User: The target is an acetyltransferase family protein from Hyphomicrobiales.

Target sequence: MSAKTPDDIAFRPVEPGDLPMLARWVAQPHWQEWWGDPETEVGYIRDMIEGRDHTCSPFLITLDGEPAGYIQAWRVGPHQIPEWTAESPWLLEVPAEAVGVDLSLADAQQLSQGIGSAALRRFANSLVAQGHETIVIDPDPANARAVAAYRKAGFRPVRHLEGRTPGVLIMQFQQDSDLT

Starting minibinder: MTKEEKFERALMATRSNRKFVNLLLNYIIKNYSKEERKEFIEFVSKKVDDEELDSIIRKIKYKLKTIKDGENKEEAKEKLKELLKAAEERRKER

This is the structural model for those sequences.
């Protein structure tokens, strides 16, 4: 069995017509471990698409042009407010211009095939190319598979933030020169 | 910060995932006065369509259903019920 190649991984903005498919993805067991109910989550994505939420940009991950997952980029600065920092103080410990990333794959088996790591690395590299200097992801540390995939994608825990917020491991994207 | 800016910030915070909305609701019941909670719902009802108001009502109901035992649980439930009642009253008026 050969290693998977990520040559056909791409991203496109979520469109209103994608919402029924996204609701079905959210309802799957591997999404439900970490995501809220489908109606609520789709409502959040609709807010992003329709411009009520200016802080987050939702994308589909495509593999050979077919929808394969979901990834979003959210701006940290707008989220540095007492409504959230009171119980998530780590938000104040990253630059306001930082970008957070969340992703999930449509098919649970693709996580074990390295597609998630490849998609995340490519997406993070595109953010760097756009001029973003600080890119973070905040998995639950109990999700060892996701943490391992994020490490493979080039993310490393931010050491001084470890353990500061229960249930959250803050990881930052490291370019290759920074990994040594 | 103006009251309107504060309420716009809180409204923006309702447009996050369930975990963050739970944090927002904890913040509101801990830090808003009774008058401010009612005023916030009135502000929200003027800014959002029926679908979003229904979504906010569902979020408050979910928090009430899942609130954990702990210090001040009954006080927190009472404040959430007041918030829910205000939101439902505004929804009926539409």
């Amino acid at each position: 069995m050969s290693a998977k190649t990520p040559d056909d991984i791409a991203f496109r903005p979520v469109e209103p017509g994608d919402l029924p498919m996204l609701a079905r993805w959210v309802a799957q067991p591997h999404w439900q471990e970490w995501w809220g109910d489908p109606e609520t989550e789709v409502g959040y994505i609709r807010d992003m698409i329709e411009g009520r939420d200016h802080t987050c940009s939702p994308f589909l991950i495509t593999l050979d042009g077919e929808p394969a997952g979901y990834i979003q980029a959210w701006r940290v600065g707008p989220h540095q407010i007492p409504e959230w920092t009171a119980e998530s103080p780590w938000l104040l410990e990253v630059p306001a211009e930082a970008v957070g990333v969340d992703l999930s794959l449509a098919d649970a088996q693709q996580l074990s095939q390295g597609i998630g790591s490849a998609a995340l690395r490519r997406f993070a590299n595109s953010l760097v190319a756009q001029g973003h200097e600080t890119i973070v992801i905040d998995p639950d540390p109990a999700n060892a598979r996701a943490v391992a995939a994020y490490r493979k994608a080039g993310f490393r825990p931010v050491r001084h933030l470890e353990g500061r917020t229960p249930g959250v491991l803050i990881m930052q994207f490291q370019q290759d020169s920074d990994l040594t | 910060m103006t009251k309107e800016e504060k309420f716009e910030r809180a409204l923006m915070a309702t447009r996050s995932n369930r975990k963050f909305v739970n944090l927002l609701l904890n913040y509101i019941i801990k830090n808003y006065s009774k008058e401010e909670r009612k005023e916030f719902i009135e502000f929200v009802s003027k800014k959002v369509d029926d679908e979003e108001l229904d979504s906010i009502i569902r979020k408050i109901k979910y928090k009430l259903k899942t609130i954990k035992d702990g210090e001040n649980k009954e006080e927190a439930k009472e404040k959430l019920k007041e918030l829910l009642k205000a939101a439902e009253e505004r929804r009926k008026e539409r």

All structures and binding changes here are computed predictions, unconfirmed by measurement.

In the first trial, does the binder mutation E52V strengthen binding?

Advisor: No, predicted binding stays about the same. Glutamate or valine, this helix 4 residue only grazes the target's R52. Binder R58 also stops packing against target E39, at no apparent cost. The starting design stays.

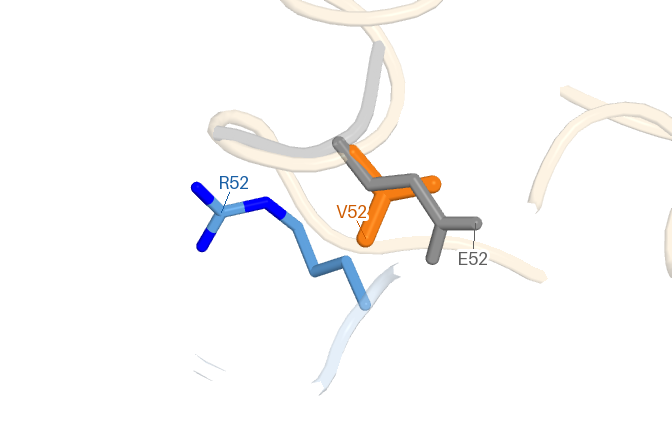
E52V near target R52, with the old binder overlaid on the new pose, the old side chain gray, the new one orange and the target's residues blue. Here and below, any dashes link polar atoms that lie close in one sampled model; a bond that most other predictions lack is treated as absent in the text.

User: Does R58P impair binding?

Advisor: No, modelled binding is left intact. Proline in helix 4 gives up the arginine's packing and salt bridge with target E39, while binder N17 gains a backbone hydrogen bond to target D53. The bridge may be dispensable, or the new bond may compensate. The mutation is not kept.

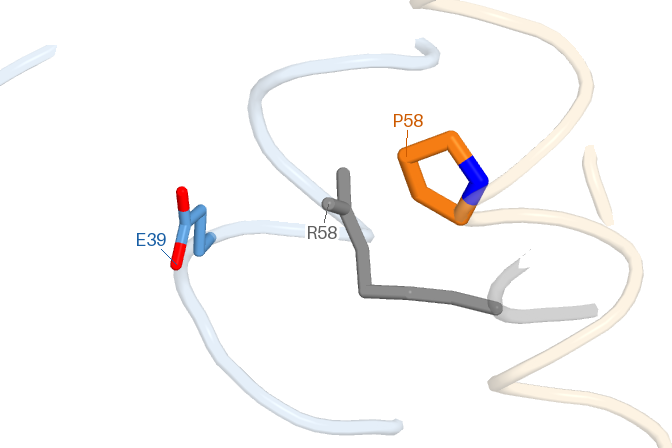
R58P with target E39.

User: Is the A76K variant worse at binding than the best design so far?

Advisor: No, they are predicted to be comparable. Neither residue at this helix 5 position makes lasting contact with the target, and alanine stays.

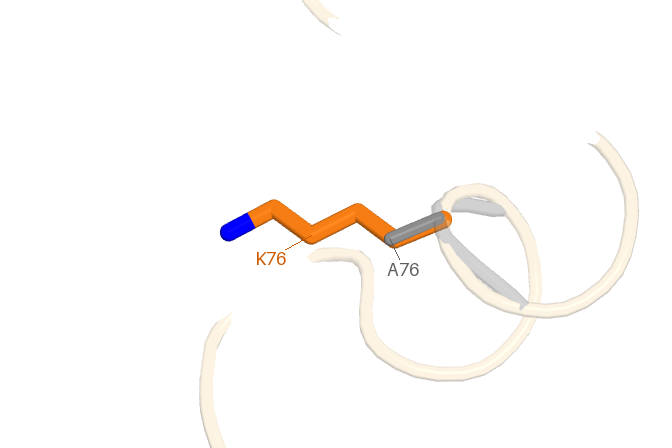
A76K, with the old binder overlaid on the new pose and no target residue close enough to draw.

User: True or false: R18K would cost the binder some binding.

Advisor: False; computed binding is retained. The helix 2 arginine brushes target W35, G36, E41 and Y44, whereas lysine settles against E41 and Y44 and forms a salt bridge with E41. Binder N17 also gains its backbone bond to target D53. These additions bring no clear benefit, so R18 stays.

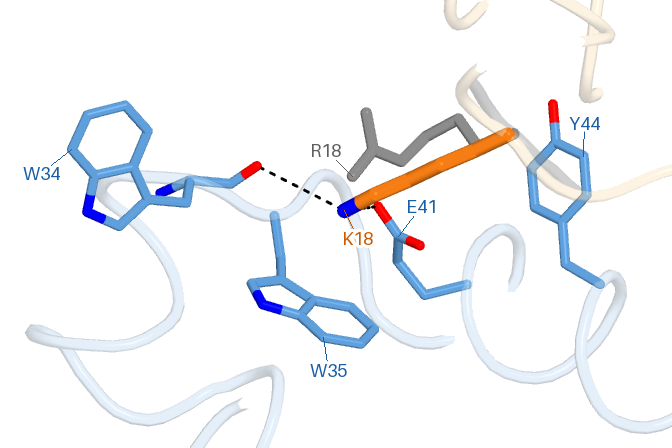
R18K with target W34, W35, E41 and Y44, the old binder overlaid on the new pose.

User: Is the Y27M variant predicted to bind more strongly?

Advisor: No, it appears to bind more weakly. The helix 2 tyrosine rests against target P82 and E83, but methionine keeps only E83, and binder R9 loses its packing with target I81. A broad ring probably covers this surface better than a flexible chain. The starting design stands.

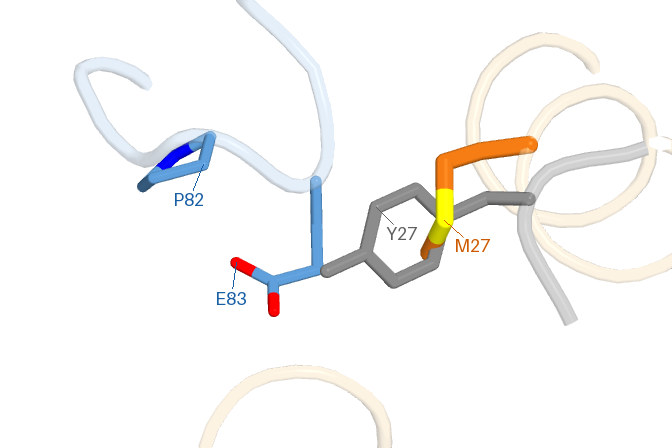
Y27M with target P82 and E83.

User: Does A13M strengthen binding?

Advisor: Yes, it greatly strengthens predicted binding. Alanine in helix 1 reaches only target W84, while methionine extends to I81 and E83 too, plausibly filling space against their nonpolar parts. Elsewhere, binder N17 gains the backbone bond to target D53, and binder K19 and K30 meet target D138 and E87, respectively. Binder L24 loses its packing with target E83, as does binder Y27 with target P82. This becomes the best design so far.

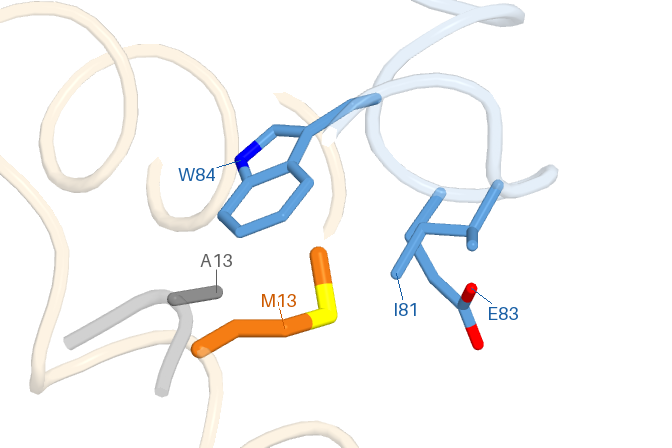
A13M with target I81, E83 and W84.

User: With M13 in place, does F20M impair binding?

Advisor: Yes, modelled binding is severely impaired. Both helix 2 residues lie against target W74, H79, W84 and L91 and make a backbone hydrogen bond to W84, so the partners alone do not explain it. A flat, rigid ring may fit these mostly aromatic neighbours better. Although binder Y62 gains contact with target D37, binder K19 and K30 lose target W74 and E87, and binder K68 loses a salt bridge with target D140. F20 stays.

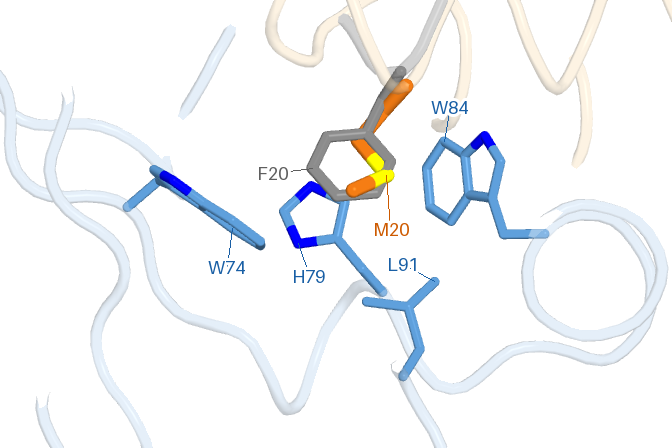
F20M with target W74, H79, W84 and L91.

User: Is the T14A variant worse at binding than the best design so far?

Advisor: Yes, it is predicted to be far worse. Neither residue at this helix 1 position touches the target consistently, so the contacts leave the loss unexplained. Threonine is retained.

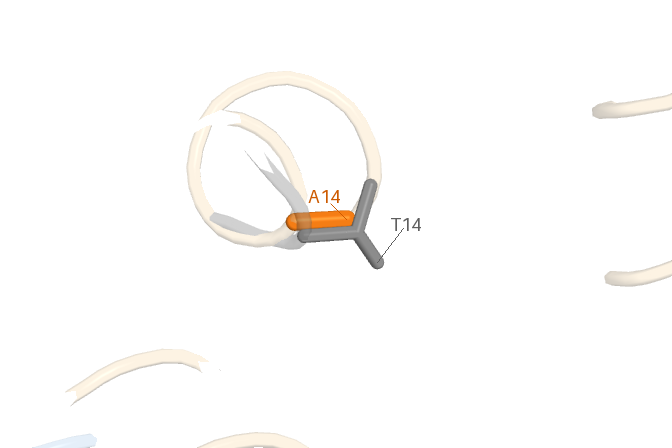
T14A, with no target residue close enough to draw.

User: True or false: S16G would cost the binder some binding.

Advisor: True, much of the computed binding is lost. This loop serine hydrogen-bonds to target H79 and sits against W84, whereas glycine only skims target Y44 and D53. Binder R18 picks up target W35, but binder N17 and K19 lose their contacts with target D53 and W74. The missing hydroxyl is a likely cause, perhaps compounded by a looser loop. S16 stays.

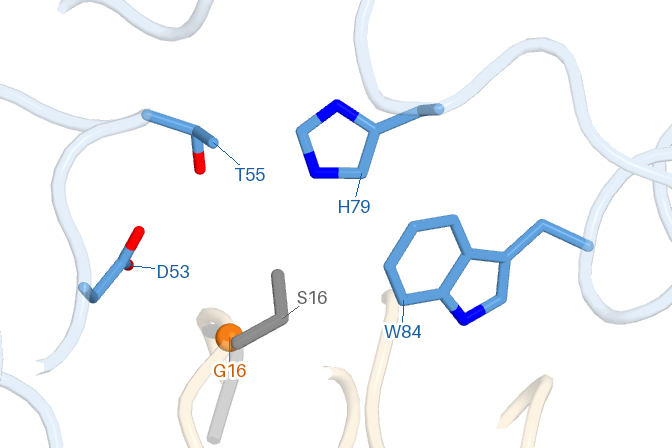
S16G with target D53, T55, H79 and W84.

User: Is Y27M predicted to bind more strongly in the design carrying M13?

Advisor: No, it appears to bind much more weakly. Here tyrosine spans target E83, A86 and E87, and methionine again holds only E83. Binder N26 and K30 also stop packing against target E87. Both trials suggest that the ring's breadth matters, and Y27 remains.

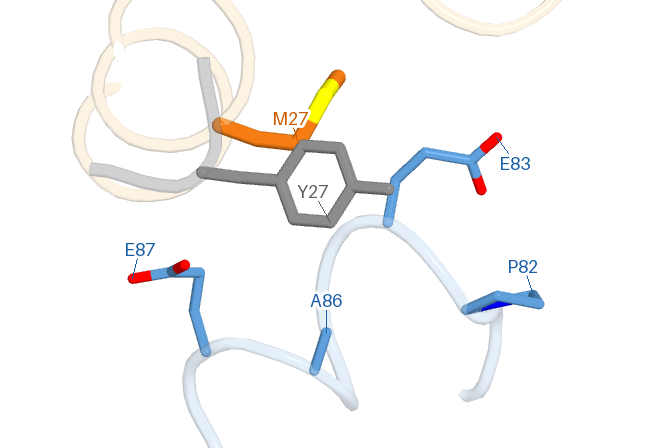
Y27M with target P82, E83, A86 and E87.

User: Does N31R strengthen binding?

Advisor: No, predicted binding stays about the same. The helix 2 asparagine has no stable target partner, and arginine merely brushes target A86. Its positive charge finds no salt bridge despite the acidic surface nearby, and the mutation is dropped.

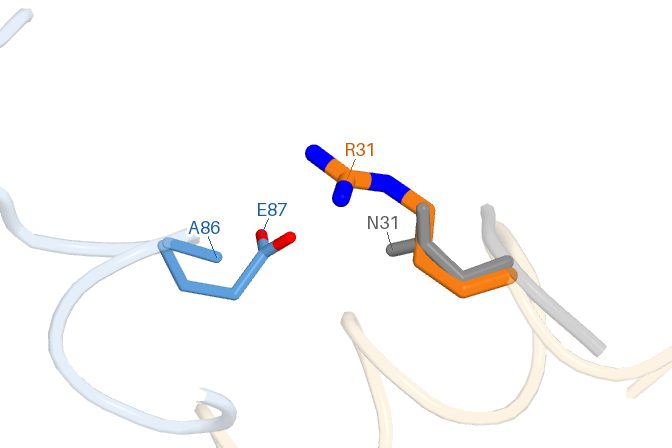
N31R with target A86 and E87.

User: Does L24V impair binding?

Advisor: Yes, binding is expected to fall sharply. Leucine in helix 2 only grazes target W84, while valine packs against E83, so the direct contacts do not explain the drop. Binder R15 gains target R52, but binder K19 loses target W74 and D138, and binder K30 loses target E87. Valine branches close to the backbone and is less suited to helices, so it may alter how this one sits. L24 stays.

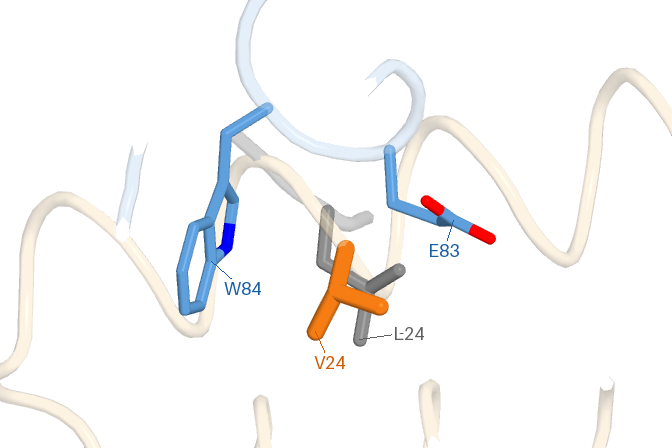
L24V with target E83 and W84.

User: Is the Y62S variant worse at binding than the best design so far?

Advisor: No, it is predicted to be better. The helix 4 tyrosine lies against target G36, whereas serine meets target T40. A small polar side chain may let the helix settle more comfortably here. The gain comes even though binder K68 loses its salt bridge with target D140. Y62S joins A13M in the best design so far.

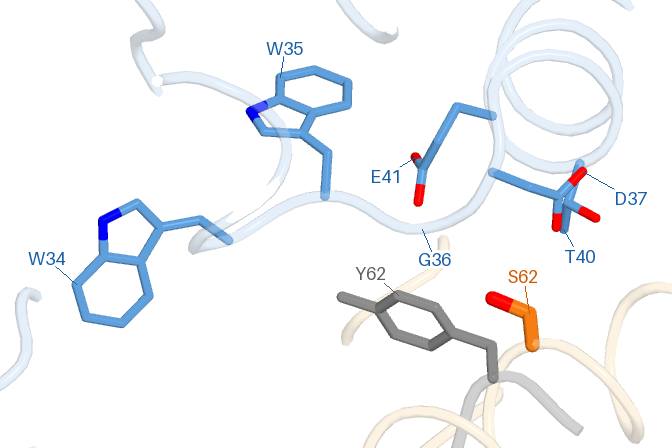
Y62S with target W34, W35, G36, D37, T40 and E41.

User: True or false: F20H would cost this binder some binding.

Advisor: True, modelled binding weakens. Histidine keeps the packing with target W74, H79 and W84 and the backbone bond to W84, but loses L91. Since methionine lacks a ring and histidine's is smaller and more polar, the site seems to prefer a side chain that is both aromatic and hydrophobic. F20 is kept.

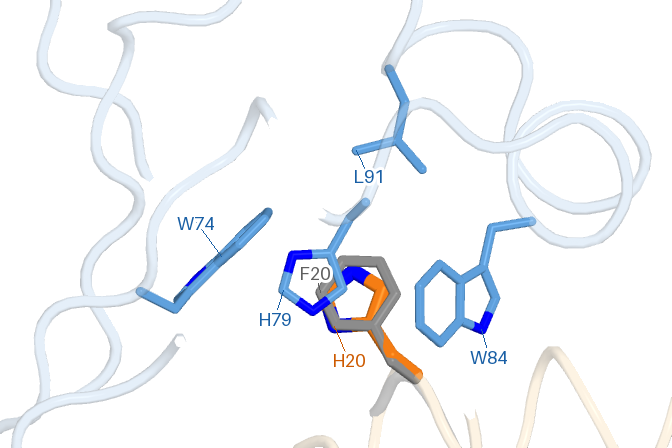
F20H with target W74, H79, W84 and L91.

User: Is the K59M variant predicted to bind more strongly?

Advisor: No, it appears to bind far more weakly. Both side chains reach from helix 4 to target Y44, but only lysine forms a salt bridge with target D47. As the two are similar in shape, the lost charge is the likely cause. New packing between binder L24 and target E83 does not make up for it, and K59 stays.

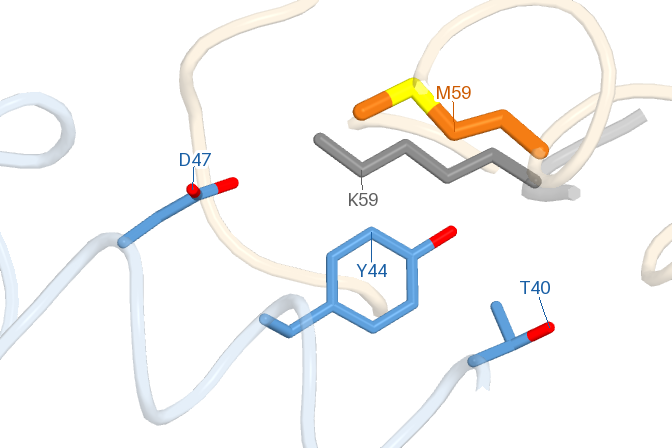
K59M with target T40, Y44 and D47.

User: Does S16L strengthen binding?

Advisor: No, predicted binding gets much weaker. Leucine keeps contact with target W84 and adds D53, and binder L24 meets target E83, but the hydrogen bond to target H79 disappears. Both a smaller and a larger replacement lose that bond and fare poorly, which points to serine's hydroxyl more than its size. The mutation is not kept.

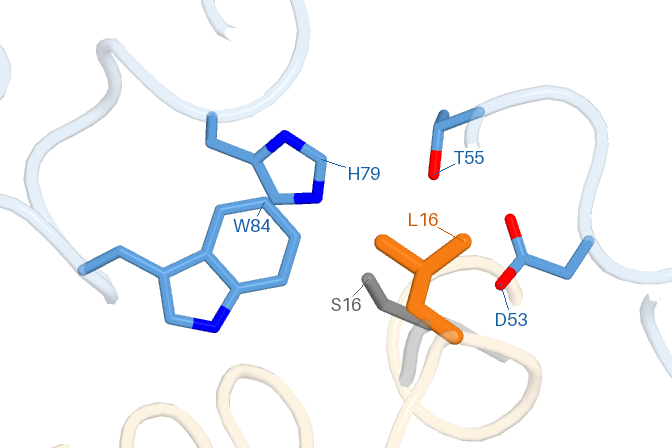
S16L with target D53, T55, H79 and W84.

User: Which design is best overall?

Advisor: The one carrying A13M and Y62S. It is predicted to bind far better than the starting design, and its interface is modelled with confidence.

Final sequence: MTKEEKFERALMMTRSNRKFVNLLLNYIIKNYSKEERKEFIEFVSKKVDDEELDSIIRKIKSKLKTIKDGENKEEAKEKLKELLKAAEERRKER

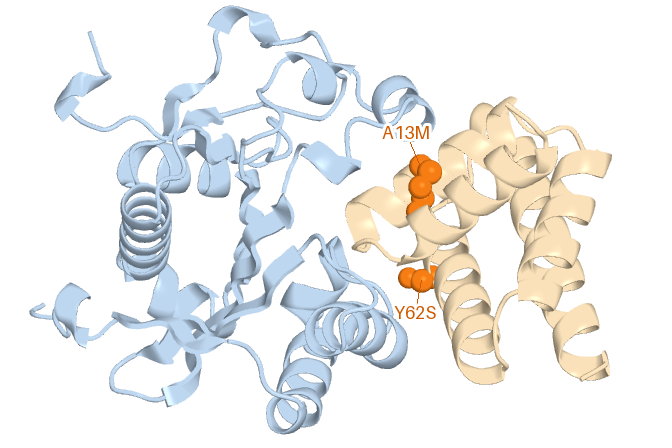
The whole final complex, with the target pale blue, the binder pale orange and the side chains that differ from the start as orange spheres.

User: What does this target want from a binder?

Advisor: The predictions favor hydrophobic and aromatic packing around target W84. On the binder, that means a long nonpolar methionine at 13 reaching target I81, E83 and W84, phenylalanine at 20 among target W74, H79, W84 and L91, and tyrosine at 27 across target E83, A86 and E87.

They also favor particular polar partners: binder S16 hydrogen-bonding to target H79, and binder K59 pairing with target D47. At binder position 62, a small serine beside target T40 is preferred to tyrosine. Binder R9, R18, K19, K30 and R58 form further salt bridges with this acidic site, though R58 is replaceable in the starting design, and extra positive charge at 31 or 76 brings no clear gain.

The changes to avoid in the binder are trading the ring at 20 or 27 for methionine, placing histidine at 20, and removing the hydroxyl at 16 or the charge at 59. The predictions also favor keeping T14 and L24, where alanine and valine, respectively, are costly even though the original residues make little direct contact with the target.